A phenylalanine on a strand, flanked by a lysine and an isoleucine and close to two helices, marked the site on this target, a DUF4325 domain-containing protein from Leptospira. The binder was a 125-residue nanobody, numbered sequentially like the target. No design was made or assayed; all structures and binding effects are predictions.

Target sequence: MVLKLLDYVSNGSSAMEGNEIFEILLNLLETNENISISFKGLGAVSSSFVNSAFIRLLDKYSFNEIQKRIKFIDTLKIHNNLIKQRFQFETSTRLTNTKV

Starting nanobody: QVQLQESGGGLVQAGGSLRLSCAASGGTSSIADMGWFRQAPGKEREFVAASLLSGGRTYYADSVRGRFTISRDNAKNTVYLEMNSLKPEDTAVYYCAAARDDVFGVEDESEYDFWGQGTQVTVSS

Folding the sequences together gives this model.
């Protein structure tokens, strides 16, 4: 199952666009084992978008499950760096702070 | 400790075919996903194809989709790239890459932990 972000968002600049993607992803994860998220045609996206769309999934799924079931494709280096930075920071912070 | 060795490169005429192989050795139980990248002279290294360990999922760059096929022999920790309908634009050094963990951004070379030395593919017109 491929979710093309430009089918739903204008430019990935806002948390509001991110919230829309999040709701779509929740529904897709209930009916699909694997989802590919395509950034084709998108330029730079905001951290607010990434947080609202993807980081928020950590509230319902473990990072291991997200990593196995969701793949990012058609990405630029700026997309890869932002997504990775946000997940690495958030997973490190949650695991370190909740277990002591 | 993980070592990747590419083979199968060479000179071929446009429209021809080549099959690349990449064998992993040394601690291969730590390898999850494998793929191929390439670098033409004066260009940045670019994604070609990937074969994920779980699910047998494969991904291709748009420029090679339909012409190249990636396959994997998990028992041998070897990945293959079957290249058909080759074009002069496919001329590059082809690098095998492997990741310690499941890749998240499939085309993101920074997620691949181990790299081969590369094998030259030259397509003449």

## Variant 1: F104Q

The binder's F104, in CDR3, lay against target F63, I66, Q67, I70, F72 and F87 and paired its backbone with F72. The model said F104Q left the interface about as strong, and the starting design remained the running best. Glutamine kept the pairing and the contacts with F63, Q67 and F72, which may have been enough to make the ring dispensable here.

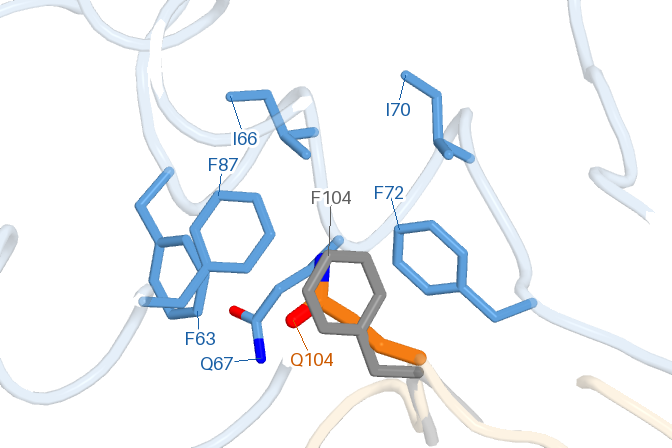
F104Q with target F63, Q67, F72 and F87, showing the old side chain in gray, the new in orange and target residues in blue. Only one of the repeated predictions is pictured each time, with dashes for its possible hydrogen bonds; the discussion ignores those that don't recur across predictions.

## Variant 2: V103P and E107Q

In CDR3, V103 hydrogen-bonded through its backbone to target K71, and E107 bonded to the backbone of target D74 despite their shared charge. This variant's predicted binding was far weaker than that of the running best. No reliable pose emerged. Proline lacks an amide hydrogen and may have distorted the loop, but the replacements were not separated.

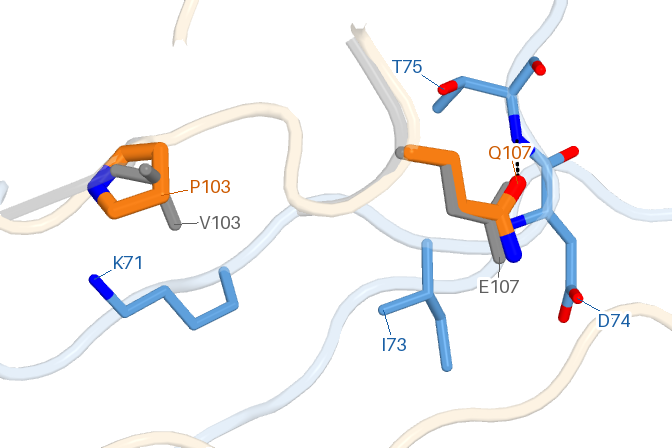
V103P and E107Q with target K71, I73, D74 and T75.

## Variant 3: D102N and S110L

CDR3's D102 only grazed target Q67, K68 and K71, while S110 hydrogen-bonded to target K84. The two replacements reduced predicted affinity. N102 stayed peripheral, and L110 scarcely reached K84. Losing either the serine's bond or a negative charge near the lysines could explain the drop.

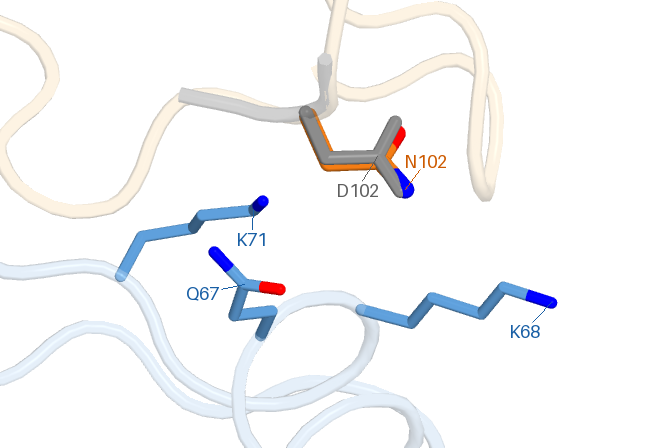
D102N with target Q67, K68 and K71.

## Variant 4: R57W

R57, in CDR2, rested on target N34 and hydrogen-bonded to S36. With R57W, modelled binding was poorer. Tryptophan still touched N34 but made no bond to S36, suggesting that this polar patch suited a long, flexible donor better than a rigid ring.

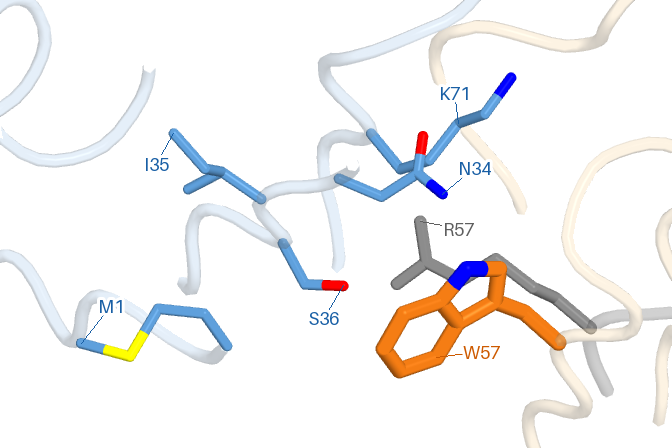
R57W with target N34, S36 and K71.

## Variant 5: F104Y

This replacement added a hydroxyl to the ring that sat among target F63, Q67, F72 and F87. Once F104Y was introduced, the predicted interaction strengthened, and the variant became the running best.

Tyrosine kept those contacts and the F72 backbone pairing, and reached I83 while leaving I66 and I70. The salt bridge to target K84 passed from the binder's D108 to E111. The loop may have settled more favorably, though the contacts showed no specific role for the hydroxyl.

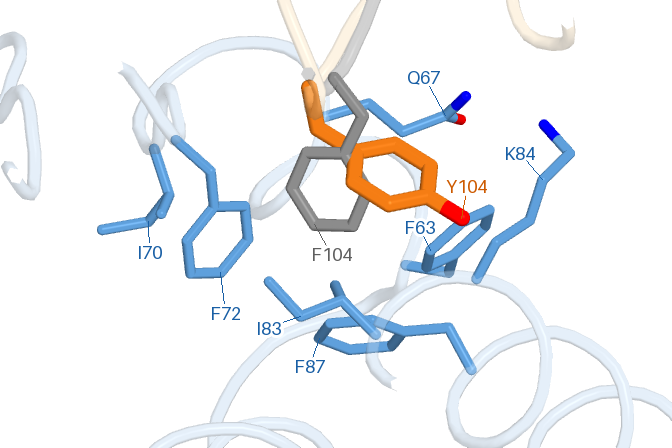
F104Y with target F63, Q67, F72, I83 and F87.

## Variant 6: R57Y and D102Y

In the new running best, R57 hydrogen-bonded to target N34 and lay near the like charge of K71. D102 formed a salt bridge with target K68 and a backbone hydrogen bond to Q67. The two tyrosines appeared, in the model, to impair binding severely. The nanobody had no dependable placement, perhaps because both rings displaced charged side chains from polar surroundings.

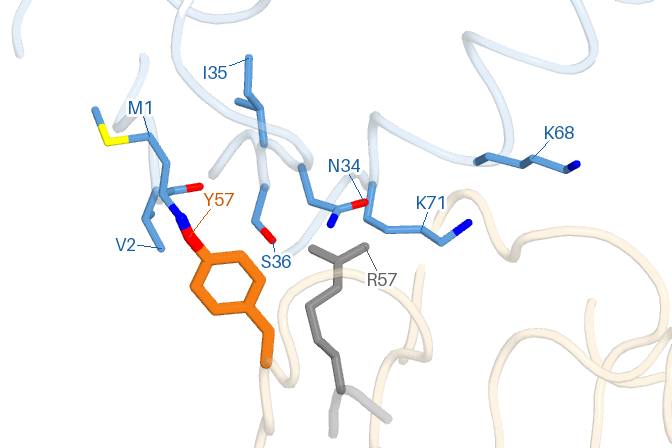
R57Y with target N34, S36, K68 and K71.

## Variant 7: D102Q and E107S

These replacements removed two CDR3 acids: D102, which engaged target Q67 and K68, and E107, bonded to the D74 backbone. The model said they weakened the interface. Q102 merely brushed the target, and S107 bonded to T75 instead. The lost K68 salt bridge was a plausible cause, although the serine may have contributed.

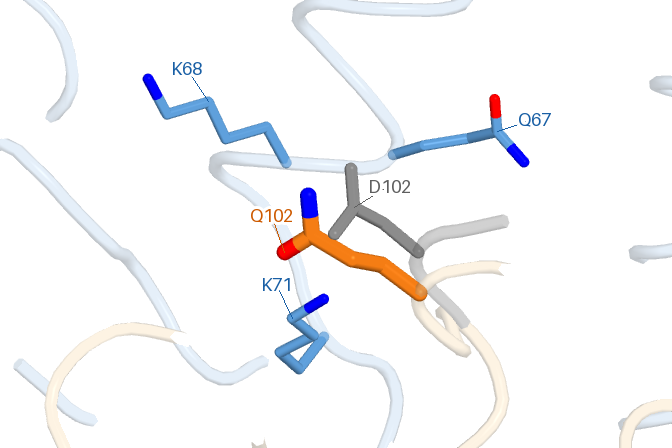
D102Q with target Q67, K68 and K71.

## Variant 8: G105D and E111P

CDR3's G105 made only glancing contact with target F72, and E111 held the salt bridge to K84. Computed binding for this variant fell far below that of the running best, with no convincing pose. Aspartate may have put a charge against a nonpolar surface, or proline may have bent the loop out of shape.

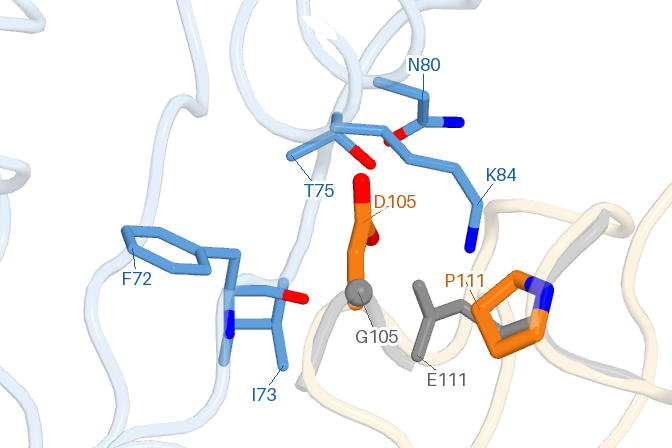
G105D and E111P, overlaid on the earlier pose, with target F72, N80 and K84.

## Variant 9: L52I and Y59R

In CDR2, L52 leaned on target K71, while Y59 covered K71 and I73 and hydrogen-bonded to S36. The replacements sharply reduced predicted affinity, and the model could not settle on a complex. Arginine would have swapped a flat packing surface for a positive charge beside a lysine, though isoleucine's branching could also have mattered.

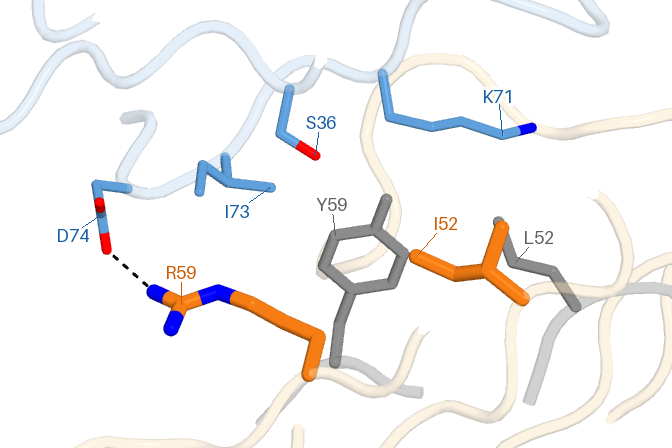
L52I and Y59R with target S36, K71, I73 and D74.

## Variant 10: D102E and E111L

Both original CDR3 acids formed salt bridges, D102 with target K68 and E111 with K84. With D102E and E111L, binding was expected to be better, and both were carried into the running best.

E102 and L111 now packed against those same lysines without salt bridges. A lysine's hydrocarbon stem can be a useful packing surface, and exposed ion pairs often contribute little, but neither replacement could be credited alone.

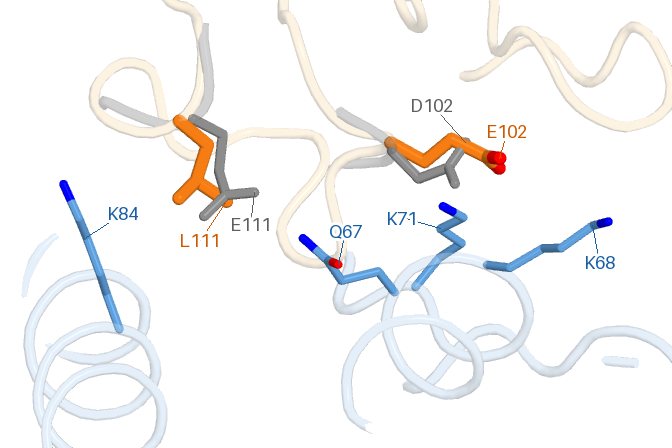
D102E and E111L with target Q67, K68, K71 and K84.

## Variant 11: V106I and E107R

CDR3's V106 sat on target K71 and I73 and paired its backbone with F72, and E107 still bonded to the D74 backbone. Once V106I and E107R were introduced, the modelled interaction weakened drastically. No trustworthy pose remained. Isoleucine may have crowded the strand pairing, or arginine may have forfeited the backbone bond despite complementing D74's charge.

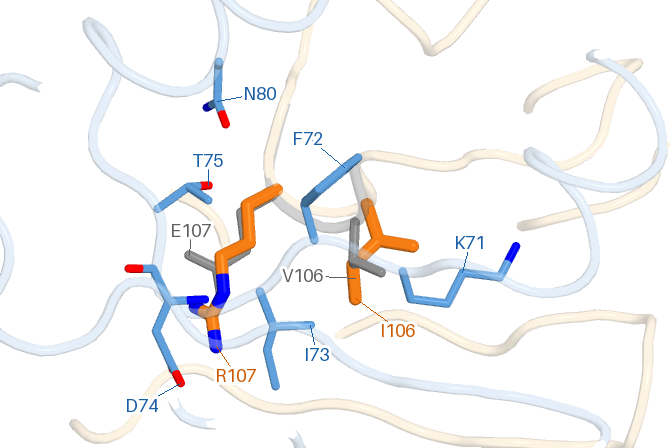
V106I and E107R, overlaid on the earlier pose, with target K71, F72, I73 and D74.

## Variant 12: S54R and G105L

S54 in CDR2 hardly touched target K68, and G105 in CDR3 hardly touched F72. The replacements appeared to improve computed binding, and this variant became the running best.

R54 lay against K68, and L105 nestled among target F72, N80, I83 and K84, probably filling space that glycine had left empty. The binder's E102 and D108 gained salt bridges to K71 and K84 respectively, while Y104 lost contact with I83, and S110 and L111 stopped packing against K84. Each replacement's share of the gain was unresolved.

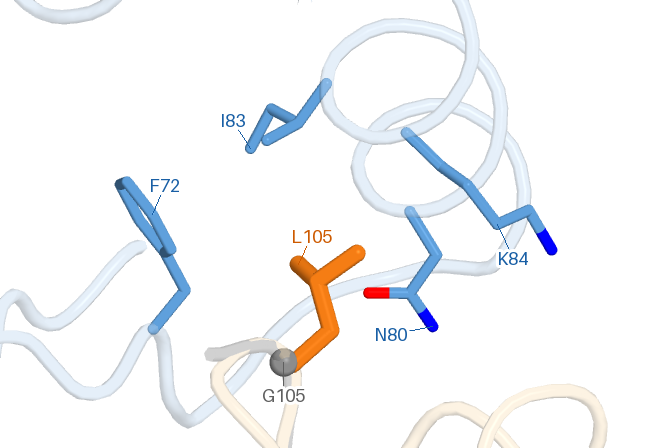
G105L with target F72, N80, I83 and K84.

## Variant 13: Y104S and L105G

Y104 contacted target F63, Q67 and F72, and L105 spanned F72, N80, I83 and K84. The model said these replacements greatly weakened the interface, and it found no credible pose. Glycine at 105 had been workable beside a larger residue at 104, so shrinking both probably removed too much packing.

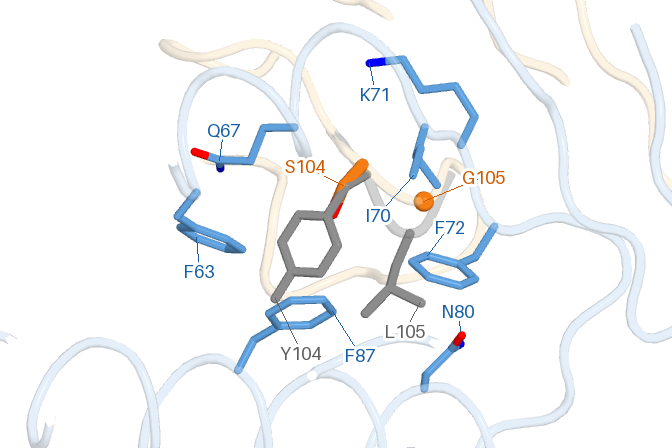
Y104S and L105G, overlaid on the earlier pose, with target F63, F72, N80 and F87.

## Variant 14: Y59W and Y104F

The binder's Y59 bonded to target S36 and covered K71 and I73, while Y104 sat against F63, Q67 and F72. This variant's predicted binding was much weaker than that of the running best.

W59 retained only I73, and the nearby R57 lost its hydrogen bond to N34. F104 kept the tyrosine's contacts and added F87. That pattern pointed to disruption around CDR2, without excluding a cost at 104.

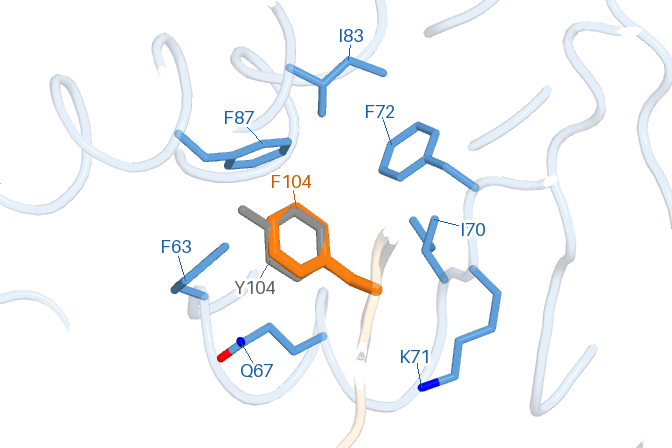
Y104F with target F63, Q67, F72 and F87.

## Variant 15: R57S and Y104F

R57 bonded to target N34 and lay along K71, and Y104 again started against F63, Q67 and F72. The pair reduced predicted affinity. S57 made no lasting contact, F104 added F87, and the binder's V106 slipped off K71. Serine was probably too short to reach the target, though the earlier preference for tyrosine at 104 suggested both replacements could have cost something.

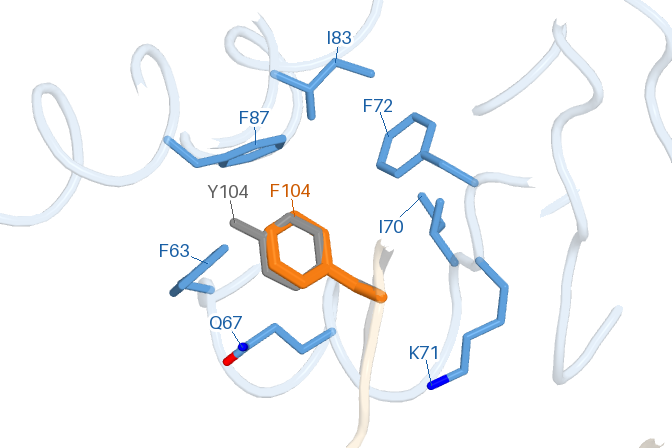
Y104F, in the R57S background, with target F63, Q67, F72 and F87.

## Variant 16: V103E

CDR3's V103 contacted the target through its backbone hydrogen bond to K71. With V103E, modelled binding was far poorer. Glutamate formed a salt bridge with target K84 instead, while the binder's V106 lost both its F72 backbone pairing and its I73 contact. The new charge seemed to have drawn the loop out of register.

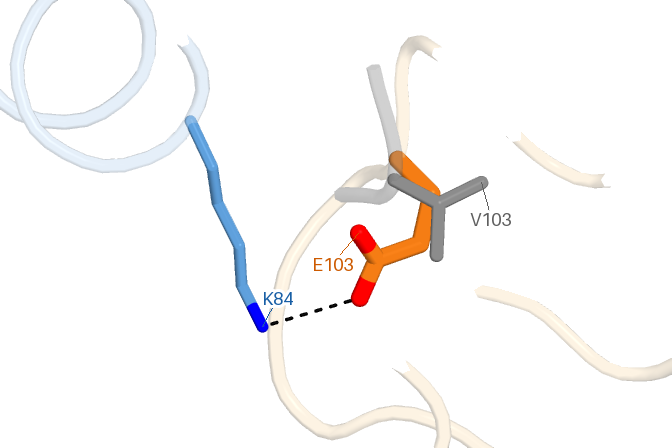
V103E with target K84, the old binder overlaid on the new pose.

## The overall best and the target's preferences

Variant 12 was the best design, carrying S54R, D102E, F104Y, G105L and E111L. It was predicted to bind far better than the start, with a confidently modelled interface.

Final nanobody: QVQLQESGGGLVQAGGSLRLSCAASGGTSSIADMGWFRQAPGKEREFVAASLLRGGRTYYADSVRGRFTISRDNAKNTVYLEMNSLKPEDTAVYYCAAARDEVYLVEDESLYDFWGQGTQVTVSS

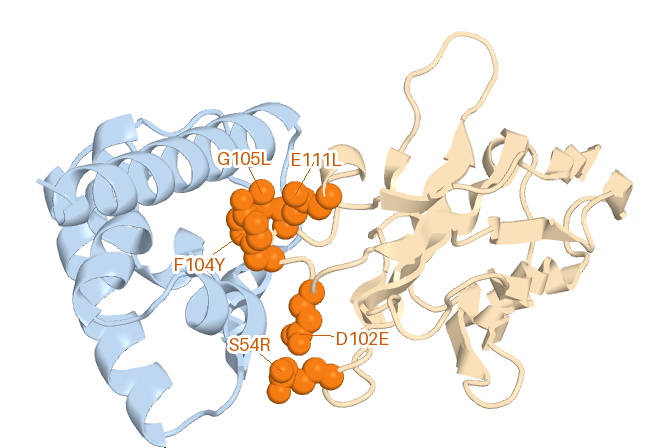
The final complex, with the target in pale blue, the binder in pale orange and the side chains that differ from the start as orange spheres.

The predictions favored a CDR3 laid along the target's K71–D74 stretch, with backbone bonds from binder positions 103, 104 and 106, valines at 103 and 106, and glutamate at 107 meeting the D74 backbone. Tyrosine did best at 104, and the best design placed a hydrophobic leucine at 105, between target F72 and I83.

In CDR2, the models preferred tyrosine at 59, to cover K71 and I73 while bonding to S36, and a long polar arginine at 57 for N34. Around this core, binder acids E102, D108, E44 and D62 met target K71, K84, K77 and K40 respectively, S110 bonded to K84, and framework R65 paired with D74.

The predictions argued against glutamate at 103, rings or a short side chain at 57, and shrinking 104 and 105 together. Variants that replaced Y59 or E107, neutralized 102 or put proline in CDR3 also fared worse, though always with a second replacement present. A new salt bridge was not favored when it came at the cost of the strand pairing.